User: Which surface of the target does the binder cover? The target is an REase AHJR-like domain-containing protein from Nitrobacteraceae, possibly a single domain of it, and the binder is a 72-residue minibinder.

Target: MTADVGEREVIDLVLPRLQAEGYEVYMHPSPSVLPLFMRSYRPDAIALKSGKKVAVEVVRPSDEDRRRIQDLRSLFVGQSDWELMVIYASPSNSTEQLDVASREQIEASIREVESLRAAGQPRPAILLAYATLEAIGRALLPDEFRYPQSSVRLIEVLASQGLITPHEAKIVREASRVRNAVAHGEFGPVDDSLVDSFIEVLATLAEMVPAPSLSP

Starting binder: LEDLREQVRELIIYYKAALIALRERGIPIDSPSIEELNEFYEAVDEADEATLRAWIKEFKKARAKAFRELFK

Advisor: It covers a patch of helices and adjoining loops. The binder's first helix lies against target Thr165, Pro166 and His167. Its third helix spans nonpolar Leu140, Leu163, Met208 and Pro210, and meets acidic Glu168, Glu200 and Glu207. Throughout, residues numbered above 100 are the target's and the rest the binder's. All structures and binding outcomes here are computed, not measured.

User: The first trial puts lysine in place of Glu10 and asparagine in place of Phe71. What happens?

Advisor: Glu10 hydrogen-bonds to Thr165 and the His167 backbone, while Phe71 rests on Leu140, Leu163 and Pro210. The modelled interface deteriorates sharply, leaving no reliable pose. Reversing a charge or putting a polar group on a nonpolar patch could each be responsible. The starting design remains the parent, the best so far on which each trial builds.

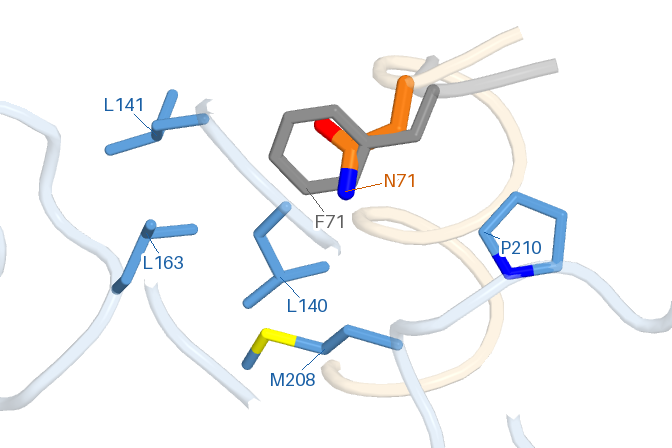
Asparagine in place of Phe71, overlaid on the earlier pose near Leu140, Leu163 and Pro210, with the old side chain gray, the new orange and target residues blue. Dashes in these pictures mark polar contacts in a single prediction; only those that persist from model to model count as bonds in the text.

User: What about methionine in place of Ala64?

Advisor: Ala64 sits against Glu207. The change is computed to be strongly unfavorable, and the binder cannot be placed with confidence. There is probably too little room for a long side chain.

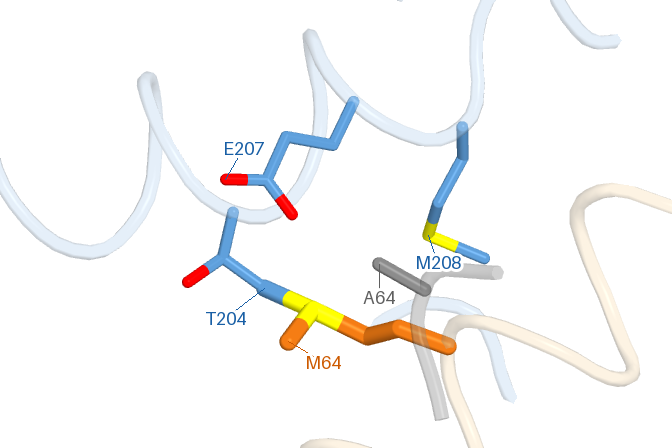
Methionine in place of Ala64, near Thr204, Glu207 and Met208.

User: And histidine in place of Arg68?

Advisor: Arg68 hydrogen-bonds to the Glu207 backbone and lies along Met208, Val209 and Pro210, close to the like-charged Arg103. The modelled interface is about as good as before, so arginine stays. Histidine touches only Met208 and Pro210, but relief from repulsion may offset the lost contacts.

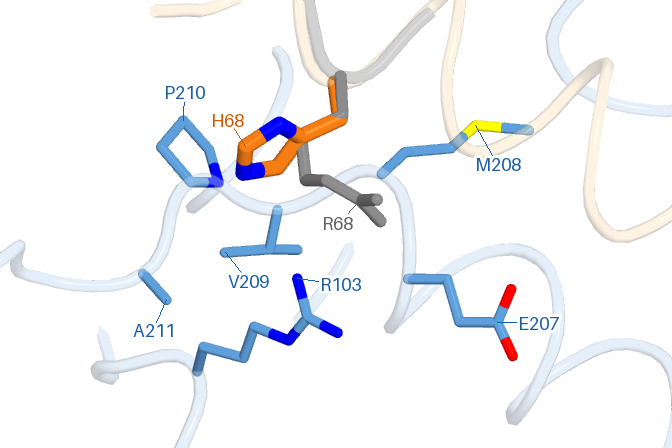
Histidine in place of Arg68, near Arg103, Met208 and Pro210.

User: How does tyrosine in place of Gln7 fare?

Advisor: Gln7 leans on His167. The variant is more likely to bind, by the model, and becomes the parent. Tyrosine keeps that contact and adds packing and a hydrogen bond with Glu168. Its ring and longer reach seem to outweigh the loss of Arg63's hydrogen bond to the Gly162 backbone.

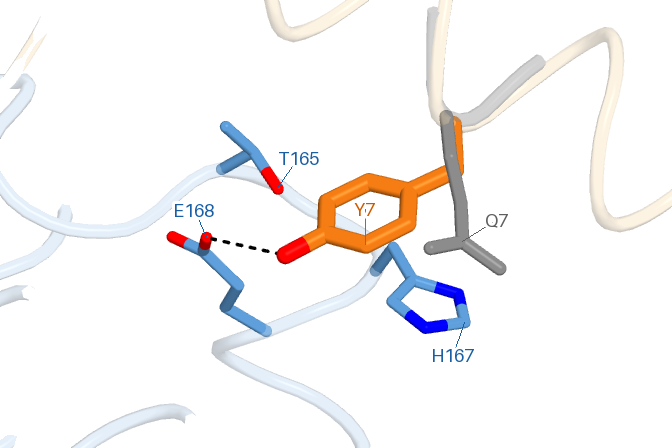
Tyrosine in place of Gln7, near His167 and Glu168.

User: What does lysine in place of Arg68 do?

Advisor: Arg68 still bonds to the Glu207 backbone and covers Met208 through Pro210. This change is computed to be unfavorable and is dropped. Lysine touches only Met208 yet remains near Arg103, so it apparently gives up contacts without the relief histidine offers.

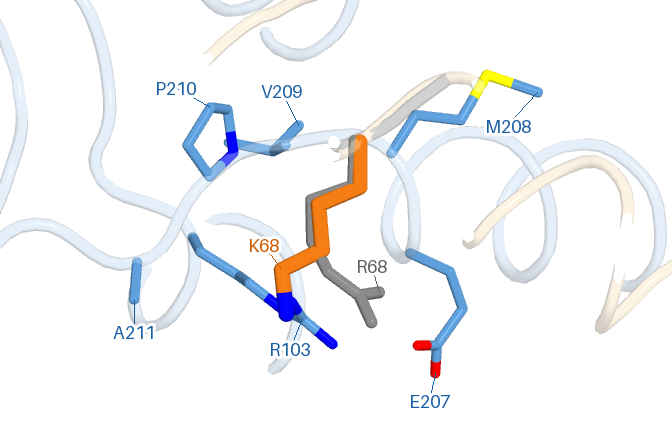
Lysine in place of Arg68, near Arg103, Glu207 and Met208.

User: And aspartate in place of Glu10?

Advisor: Glu10 packs along Thr165, Pro166 and His167, making its two hydrogen bonds. The modelled interface deteriorates, so glutamate stays. Aspartate touches Thr165 and Pro166 but makes neither bond, probably because it is one carbon shorter.

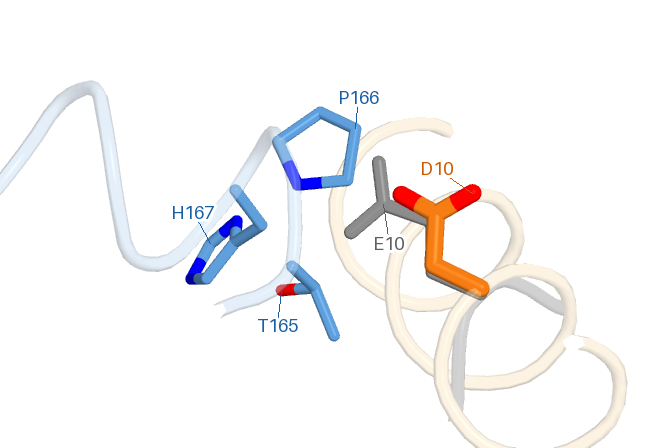
Aspartate in place of Glu10, near Thr165, Pro166 and His167.

User: Suppose aspartate in place of Glu10 comes with arginine in place of Lys61?

Advisor: Glu10 has those same bonds, and Lys61 only grazes Glu207. By the model, this variant is less likely to bind, and the parent stands. Aspartate again loses both bonds, and arginine finds no stable partner. Aspartate alone could account for the decline.

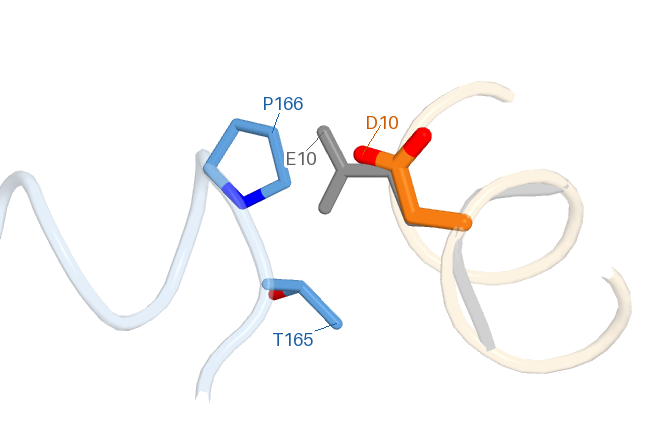
Aspartate in place of Glu10, near Thr165 and Pro166, with the old binder overlaid on the new pose.

User: What about tryptophan in place of Lys61?

Advisor: Lys61 offers just that glancing contact with Glu207. The change is computed to be favorable and is carried forward with Tyr7. Tryptophan lies on Ala203 and Glu207, while Ala64 gains Met208 and Lys65 gains Glu207, although Arg68 loses its backbone hydrogen bond. The broad ring plausibly covers helix surface that lysine leaves open.

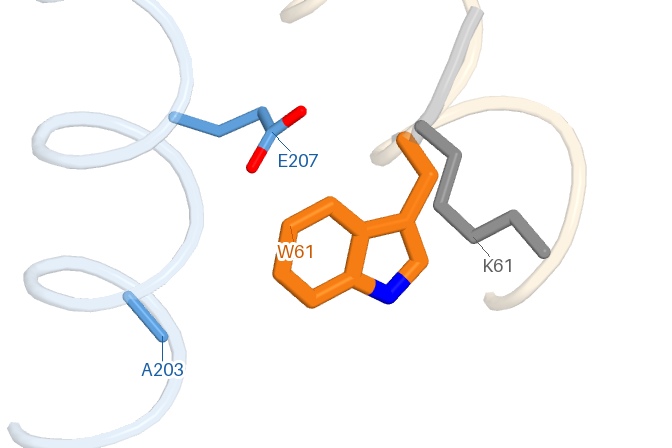
Tryptophan in place of Lys61, near Ala203 and Glu207.

User: How does lysine in place of Arg68 fare on this parent?

Advisor: Arg68 now forms a salt bridge with Glu207 and packs from there through Pro210. The modelled interface is essentially unchanged, and arginine is retained. Lysine keeps the salt bridge, Met208 and Pro210, which may explain why it is tolerated here and not on the earlier parent.

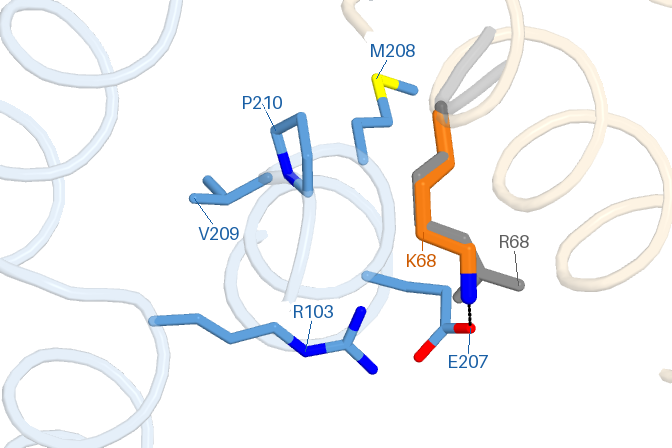
Lysine in place of Arg68, near Glu207, Met208 and Pro210.

User: And threonine in place of Glu10?

Advisor: Glu10 still bonds to Thr165 and the His167 backbone. The change is computed to be neutral and is not kept. Threonine touches Thr165 and Pro166 without either bond, while Leu11 gains contact with Thr165. That extra packing, not seen with aspartate, may compensate.

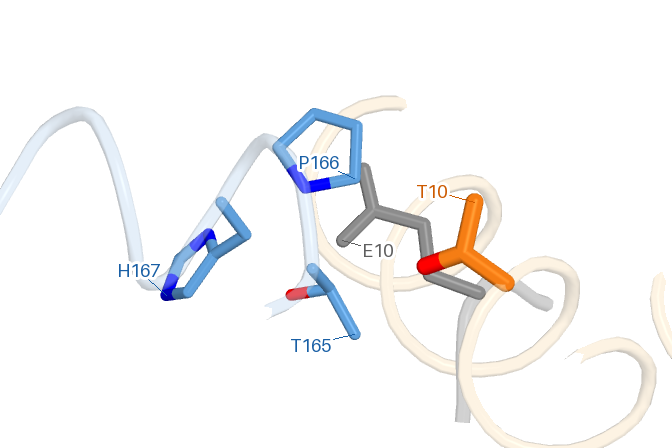
Threonine in place of Glu10, near Thr165, Pro166 and His167.

User: What follows from leucine in place of Arg68 with tryptophan in place of Lys72?

Advisor: Arg68 holds its salt bridge to Glu207, and Lys72, at the binder's tip, touches Pro210. The variant is far less likely to bind, by the model, and is discarded. Leucine keeps only Met208 and Pro210. Tryptophan contacts Pro210 and bonds to the Met208 backbone, but Phe71 loses Leu140 and Pro210. The missing salt bridge or crowding at the tip could be the cause; neither change is tested alone.

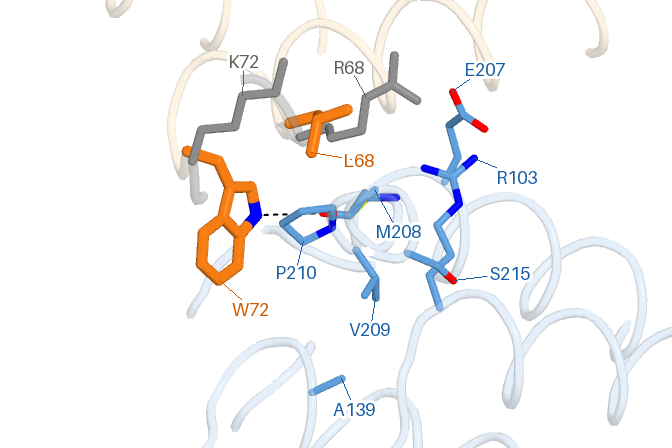
Leucine in place of Arg68 and tryptophan in place of Lys72, near Glu207, Met208 and Pro210.

User: What about histidine in place of Glu10?

Advisor: Glu10 brings its two hydrogen bonds and packing from Thr165 to His167. The modelled interface holds level, and the parent stays. Histidine keeps only the packing on Thr165 and Pro166, but Tyr7 and Leu11 both gain Thr165, so neighbors may again make up the difference.

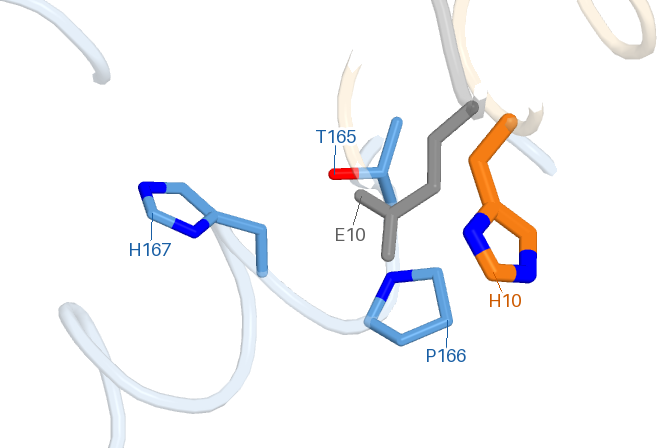
Histidine in place of Glu10, near Thr165, Pro166 and His167.

User: And glutamine in place of Glu10?

Advisor: Glu10 makes those bonds with a charged group. By the model, the variant is about as likely to bind, so glutamate remains. Glutamine has the same reach and reproduces every contact, suggesting that the negative charge is dispensable.

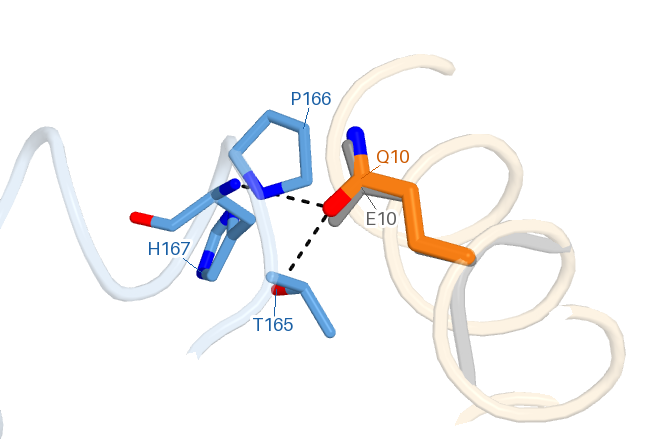
Glutamine in place of Glu10, near Thr165, Pro166 and His167.

User: How about threonine in place of Ile13 with leucine in place of Phe71?

Advisor: Ile13 has no lasting target contact, while Phe71 rests on Leu140, Leu163, Met208 and Pro210. The modelled interface improves, and both changes enter the parent. Thr13 also stays off the target, and Leu71 only brushes Leu140, Leu163 and Met208. These contacts do not explain the gain, and neither change can take the credit alone.

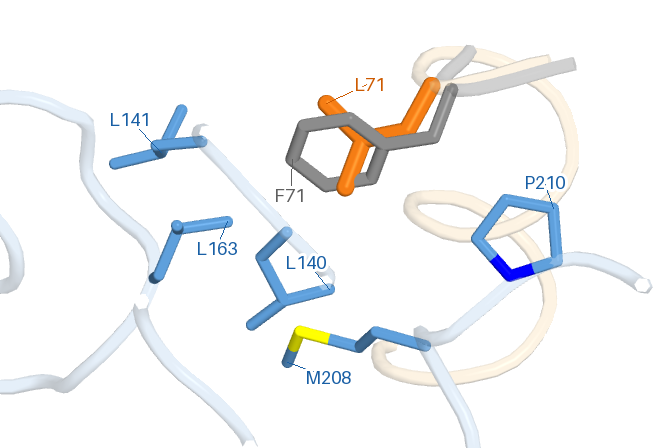
Leucine in place of Phe71, near Leu140, Leu163 and Met208.

User: What does asparagine in place of Tyr7 do?

Advisor: Tyr7 packs against His167 and Glu168 and hydrogen-bonds to the latter. The change is computed to be highly unfavorable, so tyrosine stays. Asparagine reaches only His167. Glu10 also loses its Thr165 bond and His167 packing, and Arg63 loses Met208, suggesting that the ring helps seat its neighbors.

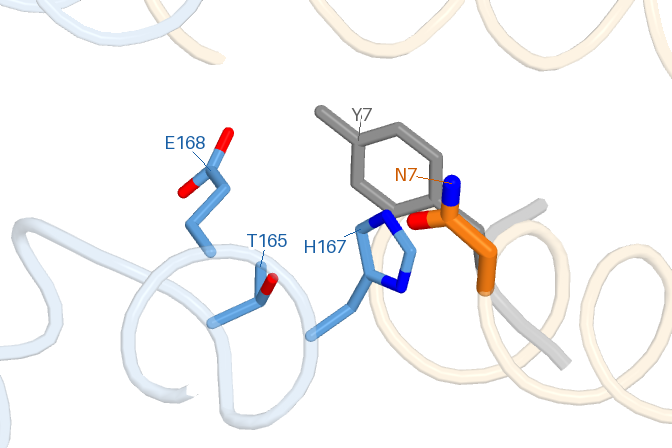
Asparagine in place of Tyr7, near His167 and Glu168.

User: And lysine in place of Glu10 by itself?

Advisor: Glu10 is bonded to Thr165 and the His167 backbone. The modelled interface deteriorates severely, with no trustworthy pose, and the change is dropped. A positive charge probably suits this spot poorly, since exposed backbone NH groups at the start of a helix favor hydrogen-bond acceptors. Lysine alone might therefore explain the first trial.

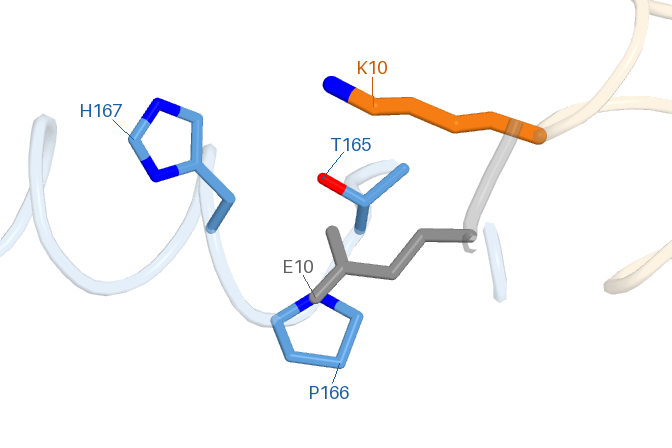
Lysine in place of Glu10, near Thr165, Pro166 and His167.

User: Which design comes out best, and what does this target want?

Advisor: The best carries Tyr7, Thr13, Trp61 and Leu71. It has a confidently predicted interface and is far more likely to bind than the start, by the model.

Final binder: LEDLREYVRELITYYKAALIALRERGIPIDSPSIEELNEFYEAVDEADEATLRAWIKEFKWARAKAFRELLK

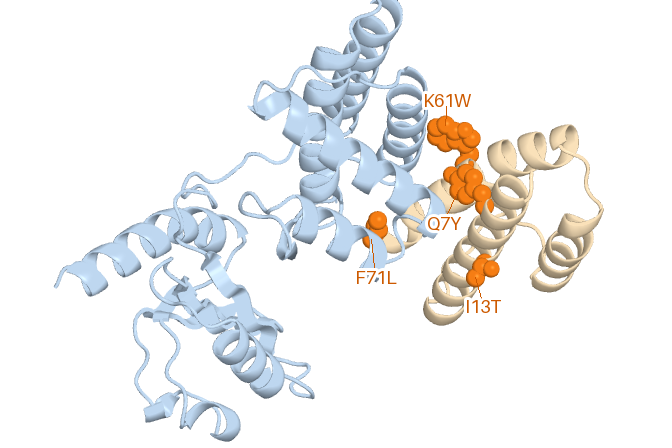
The final complex, with the target pale blue, the binder pale orange and side chains that differ from the start as orange spheres.

On the binder's first helix, the predictions favor tyrosine at position 7, reaching target His167 and Glu168. At position 10, glutamate or glutamine bonds to Thr165 and His167, though threonine and histidine are tolerated. Tyr14, never varied, covers Gly162, Thr165 and Pro166.

On the third helix, they favor tryptophan at 61 over Ala203, Thr204 and Glu207, and small alanine at 64. Arginine or lysine at 68 pairs with Glu207 once Trp61 is present. Leucine at 71 is favored together with Thr13. Also unvaried are Phe67, on Leu163 and Met208, and the salt bridges from Lys60 to Glu200 and Arg63 to Glu168.

The predictions argue against asparagine at 7, lysine or aspartate at 10, methionine at 64, and leucine at 68 combined with tryptophan at 72.